# A nanobody against the DNA-entry nuclease of Streptococcus

Target, DNA-entry nuclease: MRKEEIFRLLGVSDETELESLLDYKSVEYADVITEENYFIINRETSKYGIPSIERSGFDIKKHKLLELSMDLNKQPYICEAYLTGESLDTLGSKKRKKLKDPVNWECVASDIFAKKYFHRGHIIGHSLANELVRNIYNKNKKILFVQTAWSNINLQRLNYYSQSYFENMLEEIIKNGKNILYKSKLIYKTKIDKIPIGIQIQAISIDEELSINVFIPNVSPGISIDYTEGKITRLE

Starting nanobody, numbered sequentially along the chain: QVQLVETGGGLVQPGGSLRLSCTASGFTIKLFALTWYRQAPGKQRELVAVIEPGNNSTNYTDSVRGRFTISRDNTKNMVYLQMNSLKPEDTAVYYCNVEYLRSWGQGTQVTVSS

All structures and outcomes described here came from computational prediction, and none was measured.

## The aromatic positions of CDR1 and CDR3

The first variant, Phe32Ile in CDR1, was predicted to bind worse than the starting design. The binder's Phe32 had rested against Met169 and Ile173 on a target helix, whereas with isoleucine the nanobody could not be placed reliably. Both side chains are hydrophobic, so the breadth of the ring may have mattered. The start remained the running best.

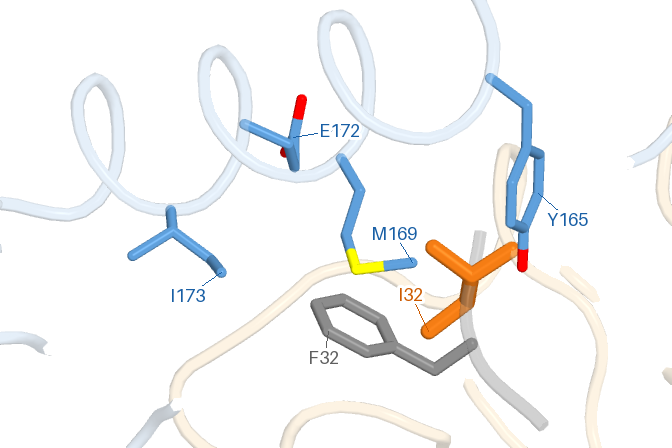
Phe32Ile near target Met169 and Ile173, with the old side chain in gray, the new one in orange and target residues in blue. In every panel, a dashed line is a polar contact in that particular model; some don't hold up in repeat predictions, and the text doesn't count them.

With Tyr100Ile in CDR3, computed binding went down. The tyrosine had packed against the target's Phe166, Met169 and Ile212, while its backbone hydrogen-bonded to that of target Ser211. The variant had no dependable binding position, perhaps because a short, branched side chain could not fill this hydrophobic site. The change was dropped.

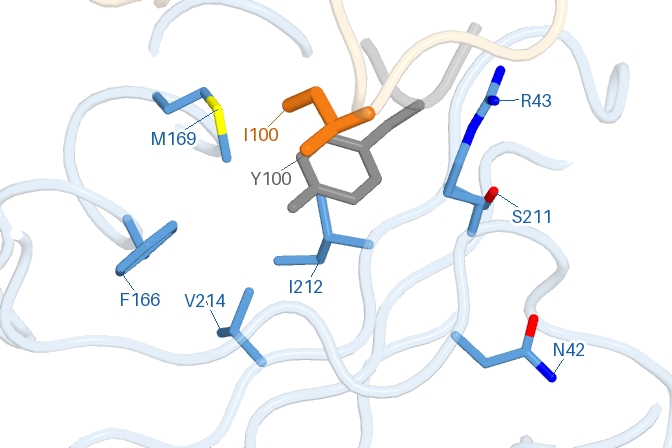
Tyr100Ile with target Phe166, Met169, Ser211 and Ile212.

The next variant combined Glu52Gln in CDR2 with Tyr100Phe, and the modelled interaction got stronger. Gln52 kept the hydrogen bond to target Tyr161, though not the glutamate's packing against it. Phe100 preserved the tyrosine's contacts and also reached target Ile40. Shedding a charge and a hydroxyl may have made these residues easier to bury, but their contributions could not be separated. Both entered the running best.

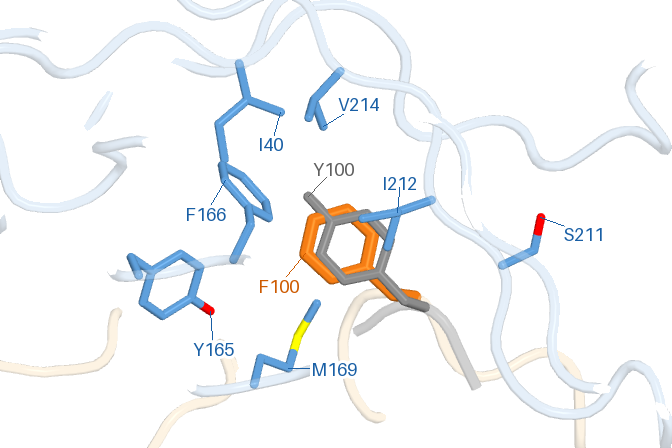
Tyr100Phe with target Ile40, Phe166, Met169 and Ile212.

## Across the three binding loops

Ser57Asn in CDR2 left computed binding about the same. The serine had only grazed the target's Ile33 and Thr34, and the asparagine found no lasting partner. With little apparently gained or lost at this edge of the interface, the running best kept its serine.

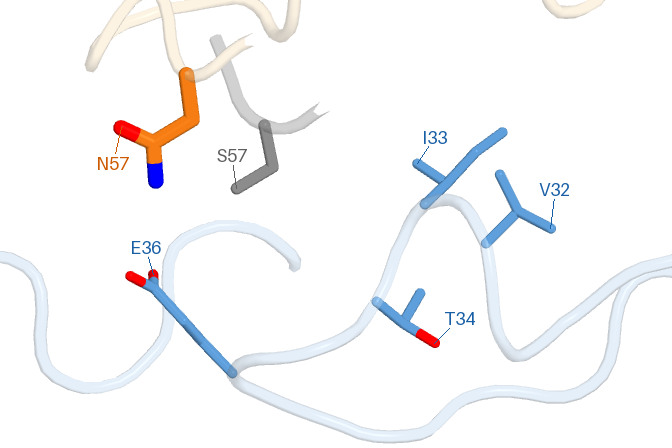
Ser57Asn beside target Ile33 and Thr34.

Leu31Phe in CDR1 also made no real difference to predicted binding. The leucine had packed on target Asn168 and formed a backbone hydrogen bond to target Tyr165. The phenylalanine lay against target Glu172 instead, and the nanobody shifted. Binder Ala33 now bonded to Tyr165, while binder Phe100 left the target's Phe166 and Ile212. Gains and losses seemed to cancel, and the change was not kept.

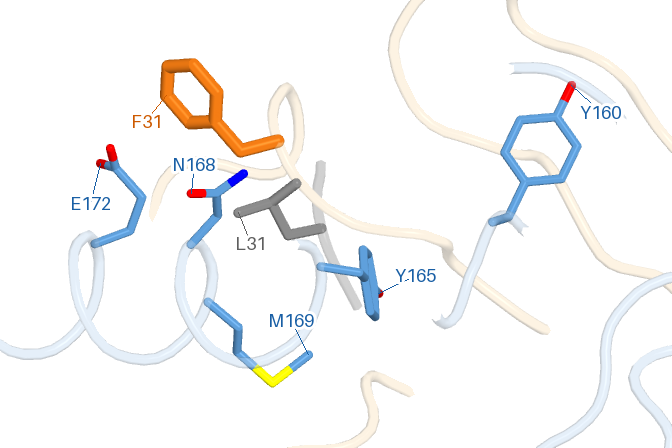
Leu31Phe with target Tyr165, Asn168 and Glu172.

The modelled interaction got weaker with Phe100Leu. The leucine retained target Met169 and the backbone bond to target Ser211, but exchanged the target's Ile40, Phe166 and Ile212 for Ile173 and Leu210. As the nanobody moved, its Leu31 lost the bond to target Tyr165. Together with the isoleucine result, this suggested that position 100 was better filled by an aromatic ring, and Phe100 stayed.

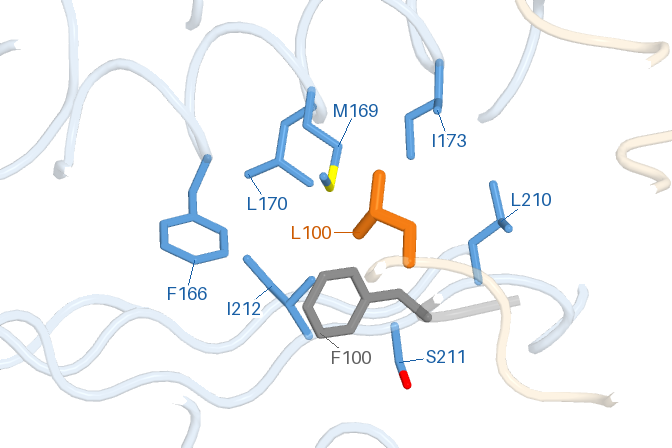
Phe100Leu among target Phe166, Met169, Ile173, Leu210 and Ile212.

A variant carrying Phe32Glu and Pro53Ile was predicted to bind far worse. In a shifted complex, Glu32 lay against target Tyr165 and no longer covered the target's Met169 and Ile173. In CDR2, Ile53 made no stable contact where the proline had packed on target Tyr160 and Tyr161. A charge near a hydrophobic patch and the loss of a rigid proline were both plausible causes, and neither change was carried forward.

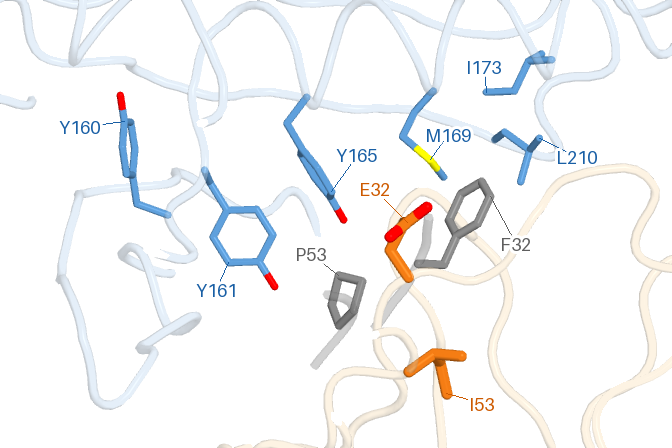
Phe32Glu and Pro53Ile with target Tyr160, Tyr161, Tyr165, Met169 and Ile173.

When Phe100Ile was paired with Arg102Leu, computed binding went down sharply, and no reliable arrangement of the complex emerged. Phe100 had occupied its hydrophobic site, while Arg102 had hydrogen-bonded to target Thr45, packed on Thr45 and target Glu209, and paired backbones with Glu209. Isoleucine at 100 had already unsettled the starting design, so the cost of losing the arginine was unclear. Both changes were discarded.

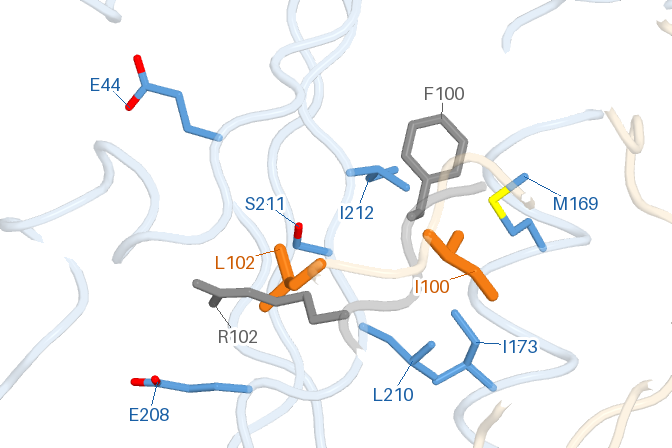
Phe100Ile and Arg102Leu with target Met169, Glu208, Leu210, Ser211 and Ile212.

## The flanks of CDR1 and CDR2

Phe27Tyr in CDR1 was predicted to bind about as well as the running best. The phenylalanine had only brushed target Ile173, whereas the tyrosine packed against the target's Ile173, Asn176 and Lys178 and hydrogen-bonded to the lysine. Binder Arg102 meanwhile stopped packing on target Glu209. That loss may have offset the gains, or the new bond may have been worth little in competition with water. Phe27 was retained.

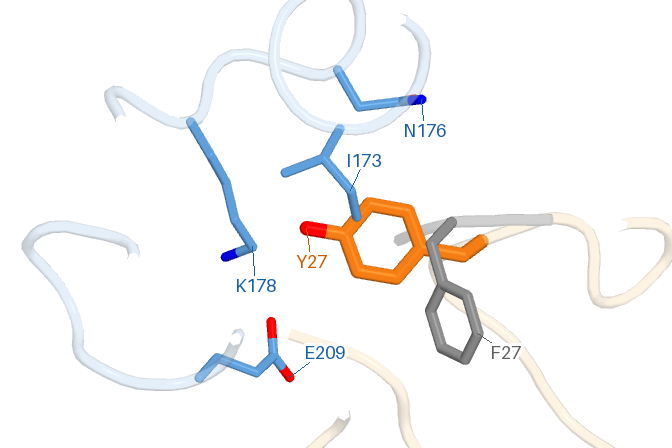
Phe27Tyr with target Ile173, Asn176 and Lys178.

With Ser57Lys, the modelled interaction was essentially unchanged. The serine's faint contact with target Ile33 and Thr34 gave way to an equally faint one with target Glu35. Although the charges were complementary, the flexible lysine formed no salt bridge, and it was not adopted.

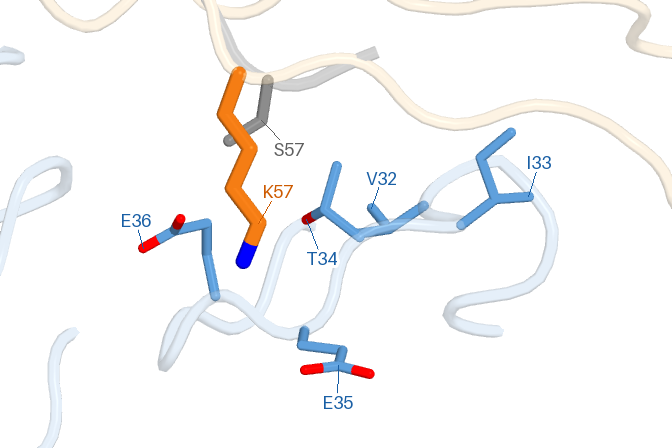
Ser57Lys near target Ile33, Thr34 and Glu35.

Computed binding went down with Leu31Met. The methionine only skimmed target Tyr165, giving up the leucine's backbone bond to that residue and its packing on target Asn168. Phenylalanine had lost these too but had found other contacts nearby. Here, a new contact between binder Asn55 and target Arg157 apparently did not compensate, and Leu31 stayed.

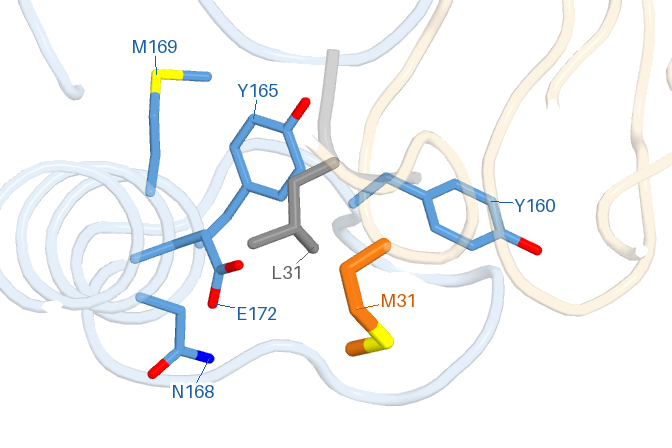
Leu31Met with target Tyr165 and Asn168.

Pro53Asp made the modelled interaction much weaker. Where the proline had nestled against target Tyr160 and Tyr161, the aspartate made only glancing contact with the target's Tyr160 and Tyr165. The nanobody shifted, and its Leu31 and Phe32 lost contacts with target Tyr165 and Ile173, respectively. Proline's compact, nonpolar ring probably suited this aromatic surface and helped hold the loop's shape, so the large drop was understandable. The running best kept Pro53.

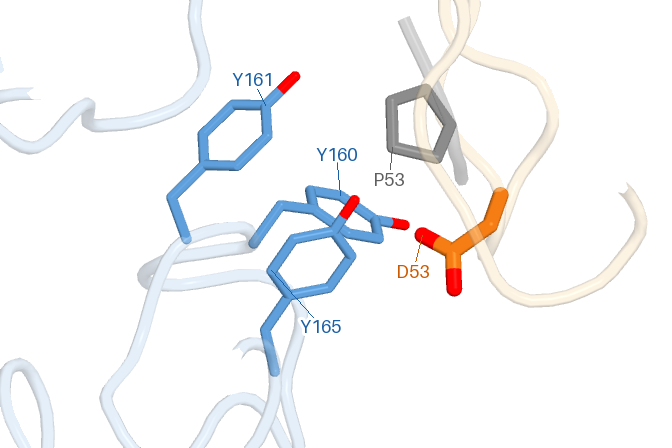
Pro53Asp beside target Tyr160, Tyr161 and Tyr165.

## The tip of CDR2 and the interface rim

The Asn55Asp variant was predicted to bind better. The asparagine had done little more than brush target Thr34. The aspartate formed a salt bridge with target Arg157 and a hydrogen bond to target Tyr160, packing against both. Unlike the aspartate at 53, this one had a positive partner, which likely explained the gain.

The nanobody also settled differently. Its Phe32 left target Ile173 and picked up Tyr165 and Glu172, its Val2 moved from target Glu209 to Leu210, and its Leu31 lost the bond to target Tyr165. This variant became the running best.

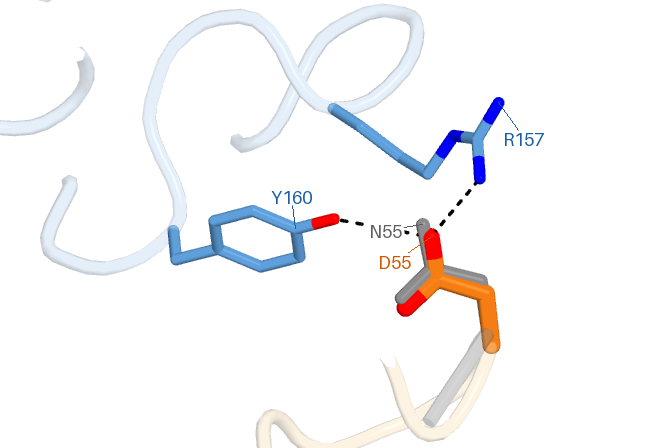
Asn55Asp with target Arg157 and Tyr160, the old binder laid onto the new pose.

Thr28Asn in CDR1 left computed binding roughly level. The threonine had hydrogen-bonded to target Glu172 through both backbone and side chain, and the asparagine kept only the backbone bond. Binder Asn59 also slipped off target Ile33. Neither lost contact appeared to be essential, but the running best kept Thr28.

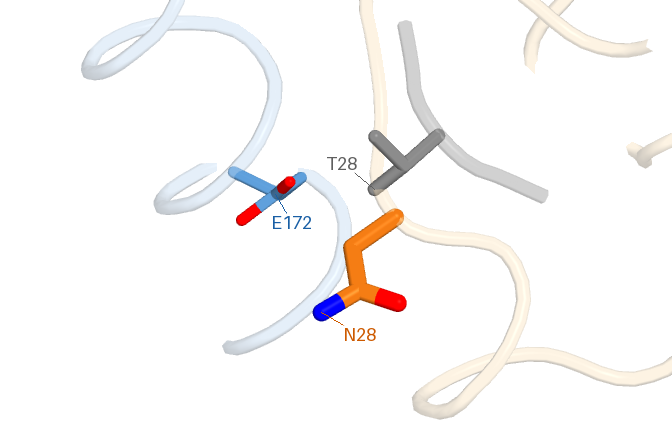
Thr28Asn beside target Glu172.

After Leu101Tyr in CDR3, the nanobody was predicted to bind worse. The larger tyrosine packed against target Glu209 and Leu210, which the leucine had scarcely reached. Elsewhere, binder Thr28 lost its backbone bond to target Glu172, binder Phe32 left target Tyr165, and binder Val2 returned from Leu210 to Glu209. Although binder Leu31 regained its bond to Tyr165, the added bulk seemed to disturb more than it supplied. The change was set aside.

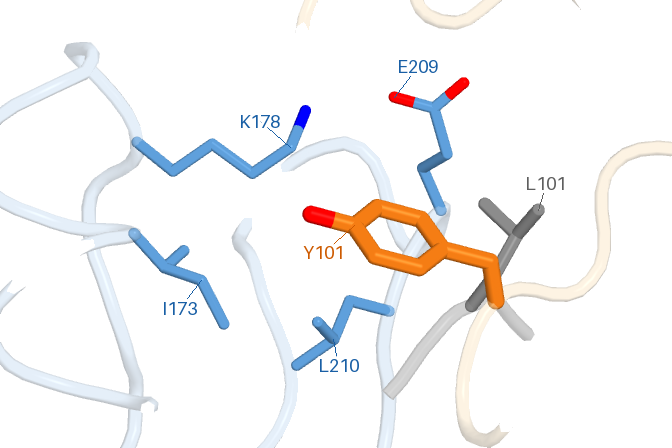
Leu101Tyr with target Glu209 and Leu210.

With Ser57His, computed binding went up. In the running best, the serine now lay just within reach of target Tyr160. The histidine hydrogen-bonded to target Arg157 and packed against it, as a flat, polar ring can do with an arginine. Asparagine and lysine had been tried here before Asp55 was present, so the gain may have depended on the new placement of CDR2 as well as on the ring. His57 joined the running best.

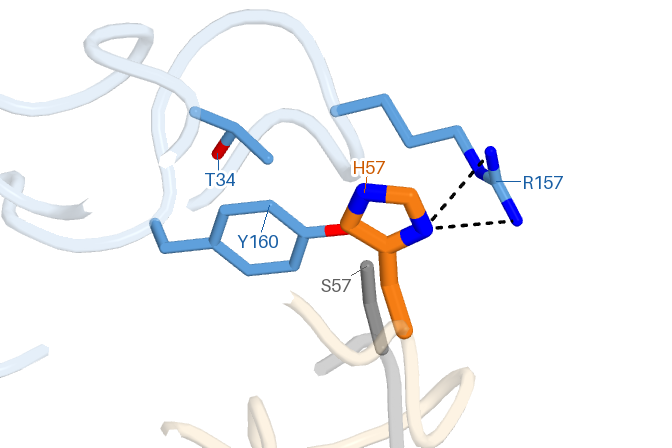
Ser57His with target Arg157 and Tyr160.

## The complete interface

The best design overall carried Glu52Gln, Asn55Asp, Ser57His and Tyr100Phe. It was predicted to bind far better than the start, with a confidently modelled interface.

Final nanobody: QVQLVETGGGLVQPGGSLRLSCTASGFTIKLFALTWYRQAPGKQRELVAVIQPGDNHTNYTDSVRGRFTISRDNTKNMVYLQMNSLKPEDTAVYYCNVEFLRSWGQGTQVTVSS

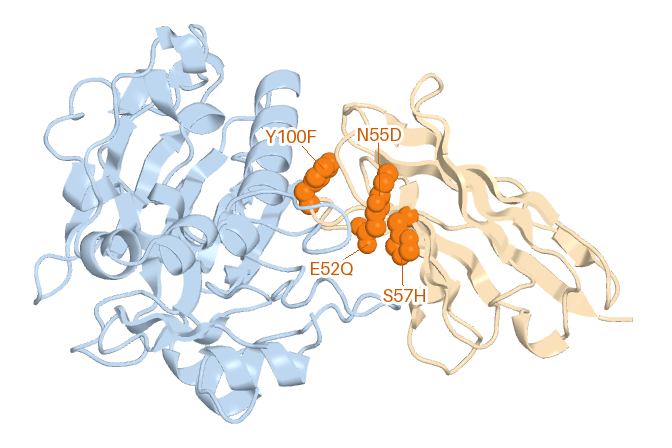
The whole final complex, with the target in pale blue, the binder in pale orange and side chains that differ from the start as orange spheres.

The predictions favored aromatic rings at binder positions 32 and 100, on the hydrophobic surface around target Met169. In the final model, Phe32 also met the target's Tyr165, Asn168 and Glu172, while Phe100 had moved onto target Ile173 and Leu210. The backbones of binder Phe100 and Arg102 paired with target Ser211 and Glu209, and the arginine formed a salt bridge with target Glu208.

In CDR2, the predictions favored proline at 53 against the target's tyrosines, with a hydrogen-bonding side chain at 52 for target Tyr161. Target Arg157 was best served by a negative charge at binder position 55 and a histidine at 57.

Changes to avoid, by the same predictions, were smaller aliphatic side chains in place of either ring, aspartate at 53, methionine at 31 and tyrosine at 101. Extra contact alone, as at binder positions 27 and 101, did not raise computed binding. The favored designs kept the aromatic core and gave polar side chains well-matched partners around it.